Mutating a nanobody against the immunity protein Imm1

The starting design was a nanobody modelled against Imm1 from Pseudomonadota, with its three CDR loops lying across two target helices and the neighbouring loops. All structures and binding outcomes here came from computation, and none was measured in an experiment. Numbering is sequential along each chain, with no antibody scheme applied.

Target sequence: MTDSWLILSKRYGGDRRSPTANELSSAVHELFHESIPGMMESDYEEHGSASLRYGWDQGPMYVLDISRNGTVTFEQWADQDYEQELSPGQSMRVSEQRALELLSLLASGQPDQLRTEFKTGA

Starting nanobody: QVQLQESGGGLVQAGGSLRLSCAASGRIDSNFIMGWFRQAPGKEREFVTAIIGSLGVTNYADSVKGRFTISRDNAKNTAYLQMNSLKPEDTAVYYCAGTELFLVRQESFYAYWGQGTQVTVSS

Folding the sequences together gives this model.
Amino acid sequence: MTDSWLILSKRYGGDRRSPTANELSSAVHELFHESIPGMMESDYEEHGSASLRYGWDQGPMYVLDISRNGTVTFEQWADQDYEQELSPGQSMRVSEQRALELLSLLASGQPDQLRTEFKTGA
Amino acid sequence: QVQLQESGGGLVQAGGSLRLSCAASGRIDSNFIMGWFRQAPGKEREFVTAIIGSLGVTNYADSVKGRFTISRDNAKNTAYLQMNSLKPEDTAVYYCAGTELFLVRQESFYAYWGQGTQVTVSS
């Protein structure tokens, strides 16, 4: 299988296949800065993350999960069904700008470089 | 919408250096992705490098990693390709390209293209 896909999931749901750079930037900005009148902090914790998935129909899947508090988690799976994790997930706490850099590495098809960033940037 | 203009190509001896420029004009934002492709005689056009928006995330083809550096001047909307340690196999027409989509290695994802500039590396 040679065709890869890229899916952005915003914190309130709504998957976006093949997001633009602007759509990714907007989703991250919304995650860190949105304040909805009447919404409690517990509501933000319930919907406190967004994710980016890069994968193939028959091949590995790489996931970055970004929380509102700046925690980024990198996961590597043997397939898109989350049945076999290839290595333990790695996390680090980053700025909004750094989160965008890491997301852009994944979005541009560089999971090997992303893996290196989590080993050295911890 | 967006026009791309390359400059800086020329003839250089092996081991030498050249710097290419790509000026983008039109409706450009800080997330616009700029890249370089090249086409050697008798070969298909191939990915060289791209820089993702003003954040400066870069992607390099293996054949140029460590020798080529892409950068962007955000105020001028201009991308630069510094080519060092040039080899005869780097001889090609170099094309600047632009996209809003992240799959930067795939030529078909680039909507905007320059006219190309010739780089010739003599042995």

In CDR1, D29 and N31 hydrogen bonded to target N22. In CDR2, L55 and V57 lay along the target helix carrying L100 to S108, while T58 and N59 held its end and the adjoining Q110. In CDR3, F102 sat between the helices, V104 rested on target S108, and the backbone of E100 bonded to that of target A21. Each variant was built on the best design so far, called the working design, and compared with it.

The first variant, V104G, removed the CDR3 side chain resting on target S108. Predicted binding was reduced, and the model could not place the nanobody with confidence. Glycine leaves nothing to cover the serine and makes a loop more flexible, either of which may have mattered.

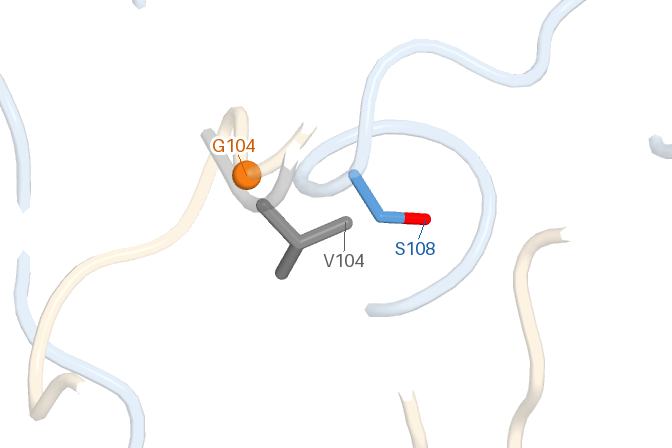
V104G near target S108, with the old side chain in gray, the new residue in orange and target residues in blue. Dashes in these pictures mark polar contacts in a single prediction; only those that persist from model to model count as bonds in the text.

Next came N31Y with F102N. N31 had touched target A21 and hydrogen bonded to N22, while F102 had contacted target L6, T20, A21, L24, S104 and A107. The pair was predicted to be harmful, and no reliable pose emerged. A polar asparagine seems a poor match for that largely hydrophobic pocket, though the two mutations were not separated.

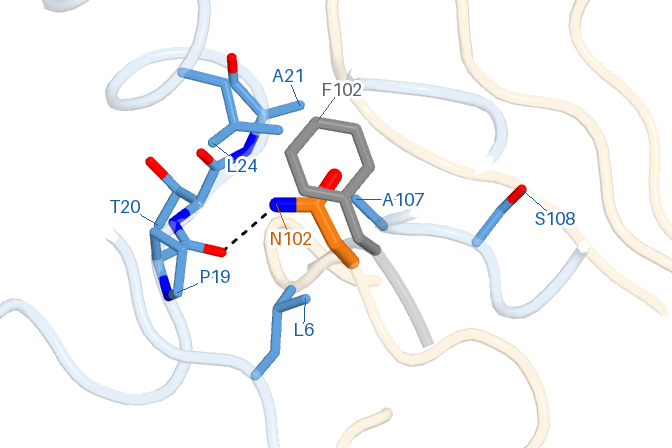
F102N among target L6, P19, T20, A21, L24, A107 and S108.

D29I replaced the CDR1 aspartate that hydrogen bonded to target N22. The modelled interaction got weaker, with the nanobody's placement left uncertain. An isoleucine side chain cannot accept a hydrogen bond, which probably cost this polar edge an anchor.

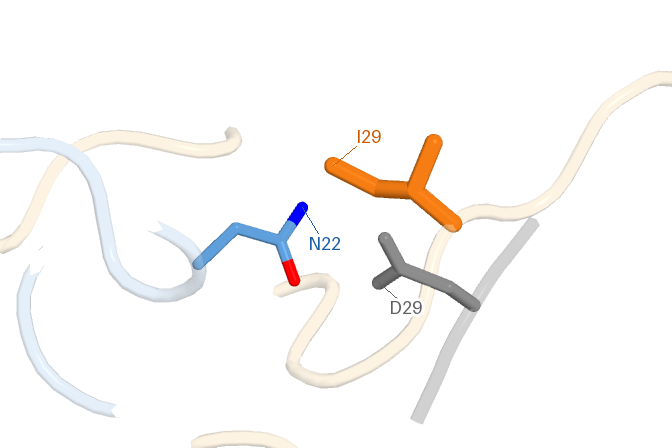
D29I beside target N22, with the variant laid onto the earlier design's pose.

F109K changed a CDR3 phenylalanine that had no consistent contact with the target. This was a predicted gain, and the variant became the working design. The lysine only grazed target S18, while binder E100 picked up a contact with target T20. Such small changes do not clearly explain the result, although the loop may have settled differently.

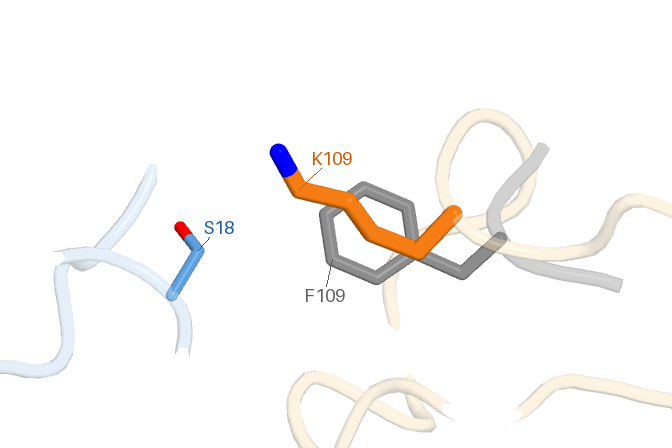
F109K near target S18.

N59W put a bulky ring in CDR2, where asparagine had hydrogen bonded to the backbone of target S108 and leaned against Q110. By the model, this variant was much less likely to bind, and it had no dependable pose. Tryptophan probably could not reproduce the small amide's bond in the space at the helix end.

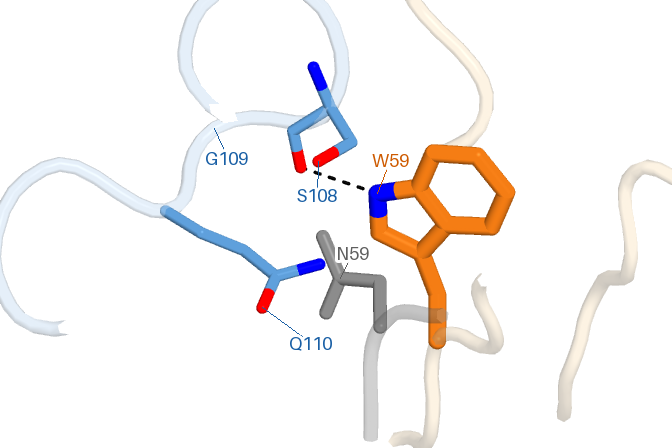
N59W with target S108, G109 and Q110.

F102L put a smaller hydrophobic side chain into the pocket lined by target L6, A21, L24 and A107. Predicted binding was greatly improved, and the mutation joined F109K in the working design. Leucine kept the phenylalanine's contacts except target S104, added P19, and formed a backbone-to-backbone hydrogen bond with that proline. Binder L103 also reached target S18. The smaller residue may have let CDR3 sit close enough for the backbones to pair.

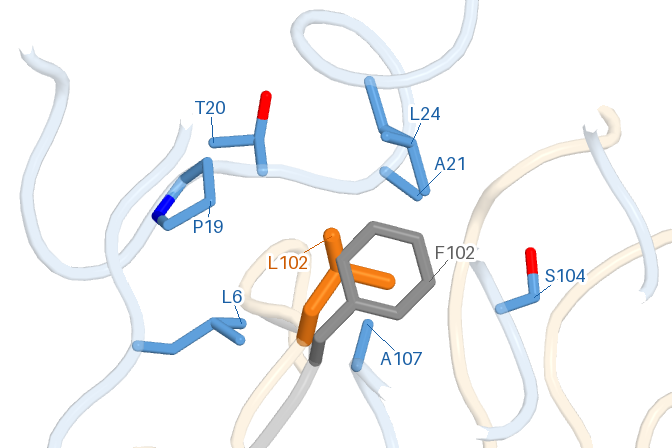
F102L surrounded by target L6, P19, T20, A21, L24, S104 and A107.

I33T was then combined with Q106A. I33 in CDR1 had just brushed target A21. Q106 in CDR3 by now lay against target D3 and hydrogen bonded to S4, including its backbone. The result was a large predicted loss. Neither replacement kept a stable contact, and binder L103 shifted from target S18 to W5. Losing the S4 bonds is a plausible cause, but I33T may have contributed.

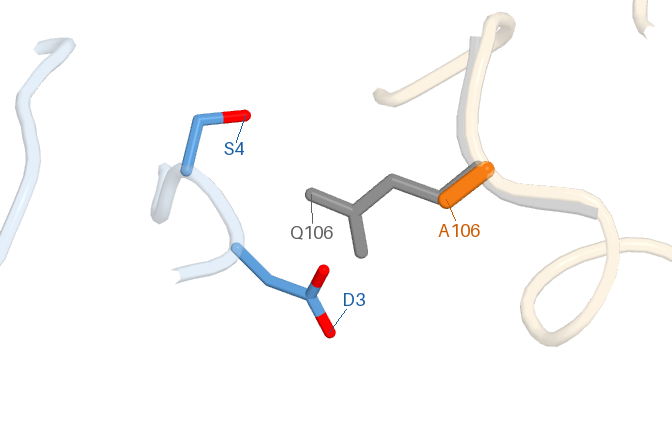
Q106A beside target D3 and S4.

Q106R changed only that glutamine, the partner of target D3 and S4. It was predicted to be harmful. Arginine preserved the S4 hydrogen bonds but lost the D3 contact, and binder L103 left target S18. A positive charge near an aspartate can look attractive, yet no salt bridge appeared, perhaps because the longer side chain fitted poorly there.

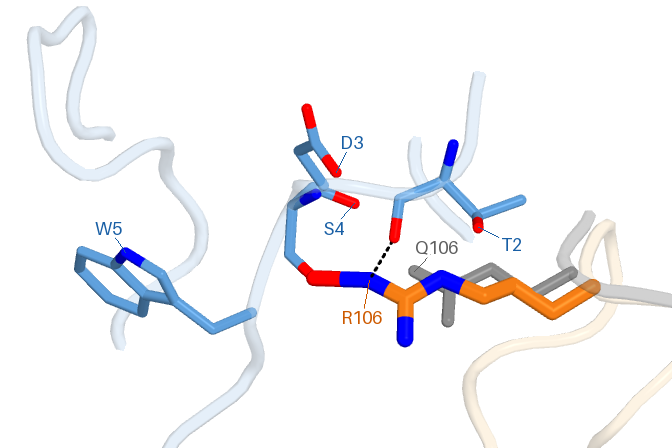
Q106R with target T2, D3, S4 and W5.

I52L and L55V were made together in CDR2. I52 had only skimmed target S104 and S108, and L55 was touching target L100. The modelled interaction got stronger, and both mutations entered the working design. L52 sat firmly against the two serines, and V55 contacted target E101 as well as L100. A closer fit along the helix is the likely reason, though the credit cannot be divided. Binder L103 lost target S18 here too, so that contact appeared dispensable.

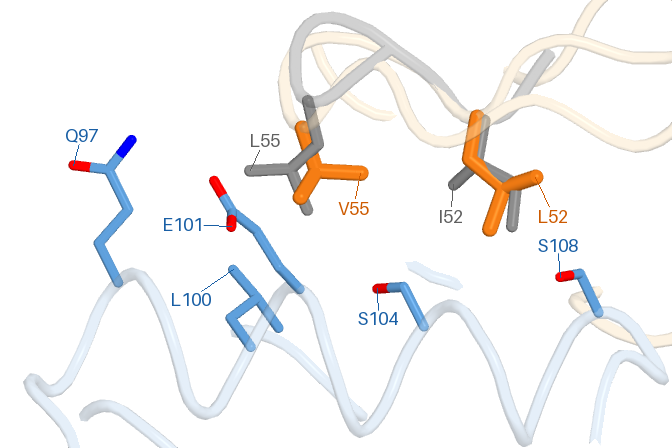
I52L and L55V along target Q97, L100, E101, S104 and S108.

L52T shortened the leucine now lying on target S104 and S108. Predicted binding was reduced. Threonine made no lasting contact, which suggests that reaching these serines mattered more than offering them a hydroxyl group.

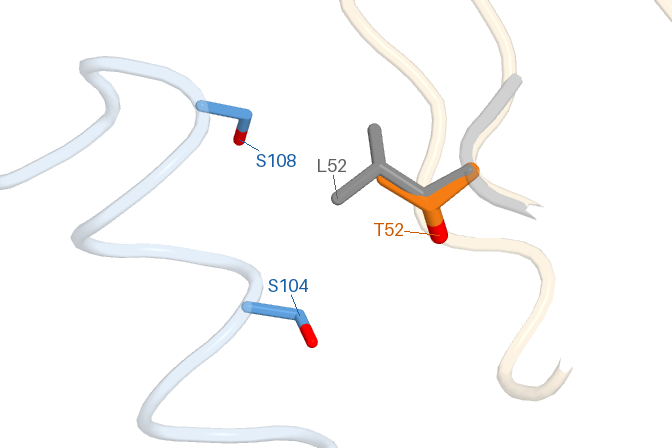
L52T opposite target S104 and S108.

Another variant paired N31Y with L52M, replacing the asparagine at target A21 and N22 and the leucine at target S104 and S108. The model rated it less likely to bind. Tyrosine still touched A21 and N22, but its hydrogen bond went to target S25 instead, and binder D29 also lost its bond to N22. Methionine kept only S104. Either the missing N22 bonds or the poorer helix coverage could account for the outcome.

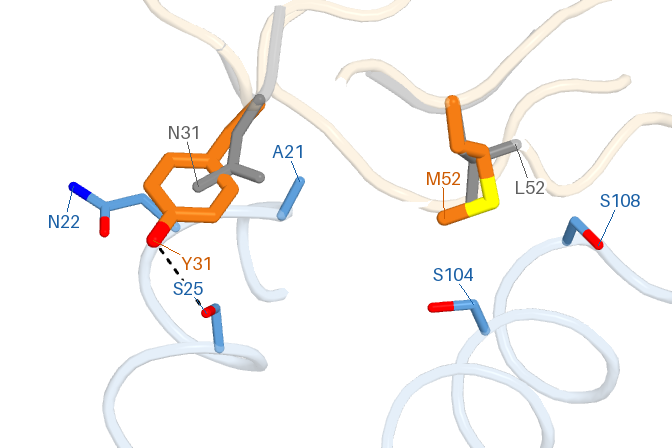
N31Y and L52M with target A21, N22, S25, S104 and S108.

N31D with L103I altered that same asparagine, bonded to target N22, and a CDR3 leucine that touched target L6 and Y54. Together they gave a predicted loss. Aspartate stayed against A21 and N22 but, like tyrosine, bonded to S25 instead. Isoleucine held L6 and gave up Y54. Each of these conservative swaps dropped an interaction, so neither could be singled out.

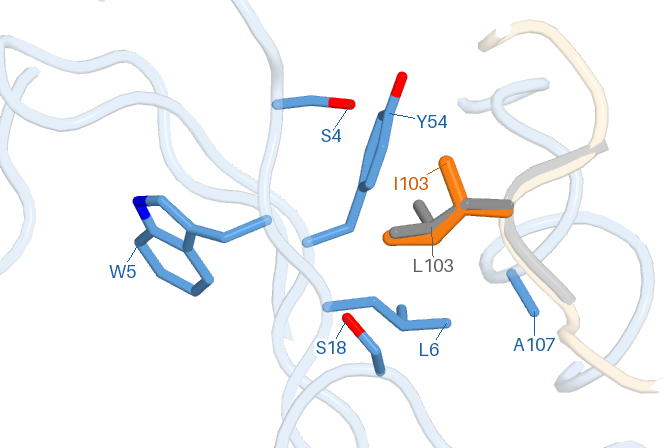
L103I near target S4, W5, L6, S18, Y54 and A107.

N59F replaced the asparagine that bonded to the target S108 backbone and touched Q110. The modelled interaction got much weaker, and the pose was unresolved. As with tryptophan, the likely problem was a bulky ring where a compact hydrogen bond donor had fitted.

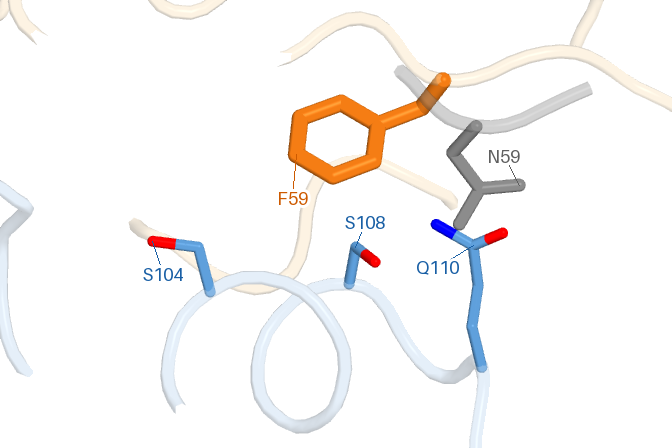
N59F with target S104, S108 and Q110.

L102I moved the branch point of the leucine in the pocket between target L6, P19, T20, A21, L24 and A107. This was predicted to be very harmful. The backbone bond to P19 survived, but contacts with L6 and T20 disappeared, and binder N31 came away from target A21. Since the two residues are isomers, shape was the probable cause, with branching next to the backbone leaving the pocket less well filled.

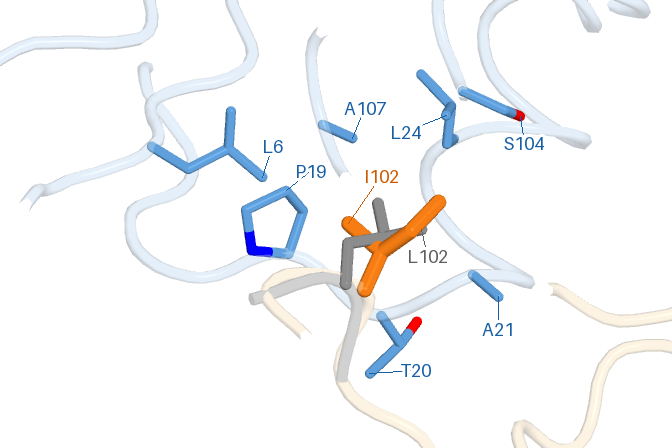
L102I among target L6, P19, T20, A21, L24, S104 and A107.

Q106Y put an aromatic side chain in place of the glutamine at target D3 and S4. Predicted binding was essentially unchanged, and the working design kept glutamine. Tyrosine maintained both the D3 contact and the S4 hydrogen bonds, which suggests that these interactions mattered more than which residue supplied them.

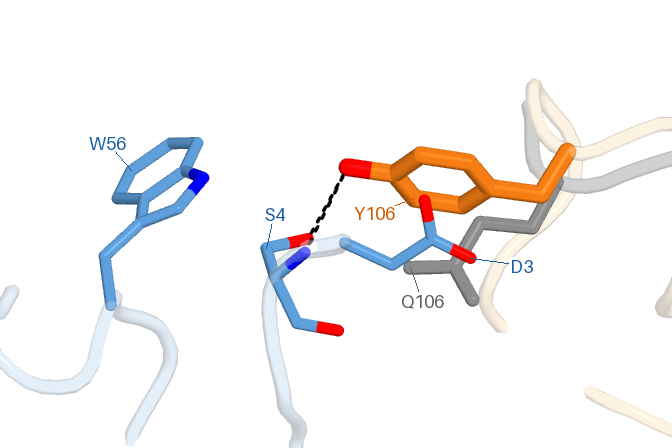
Q106Y with target D3, S4 and W56.

The best design overall carried I52L, L55V, F102L and F109K. Its predicted binding was greatly improved over the start, and its interface was modelled with confidence.

Final nanobody: QVQLQESGGGLVQAGGSLRLSCAASGRIDSNFIMGWFRQAPGKEREFVTAILGSVGVTNYADSVKGRFTISRDNAKNTAYLQMNSLKPEDTAVYYCAGTELLLVRQESKYAYWGQGTQVTVSS

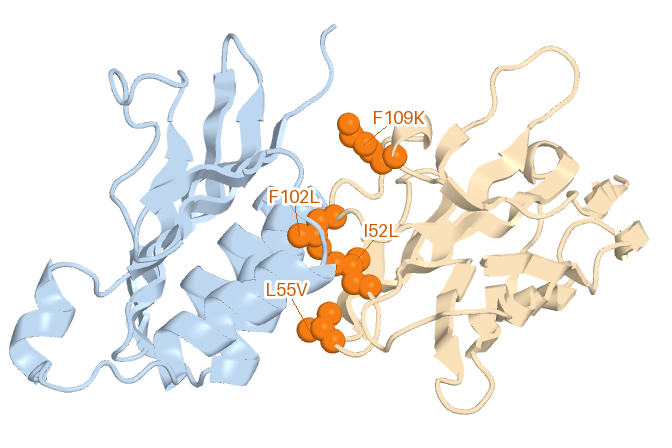
The whole final complex, with the target in pale blue, the nanobody in pale orange and the side chains that differ from the start as orange spheres.

For this target, the predictions favor leucine at binder position 102, filling the pocket of target L6, A21, L24 and A107 while its backbone pairs with P19. Phenylalanine and isoleucine both fared much worse. Along the target's L100 to S108 helix, they favor modest hydrophobic side chains: binder L52, V55 and V104, with V57 present throughout but untested. Shortening position 52 to threonine or 104 to glycine is best avoided. Binder L103 covered target L6 and Y54, and lysine was preferred to phenylalanine at the peripheral binder position 109.

Around that core, the predictions favor well-placed hydrogen bonds. Binder N59 should stay small and polar for the target S108 backbone, since both aromatic replacements brought large predicted losses. Binder D29 and N31 are best left bonded to target N22, although N31 was only ever changed alongside other residues. At binder position 106, the model favors glutamine or tyrosine, which held both target D3 and S4, over arginine and probably alanine.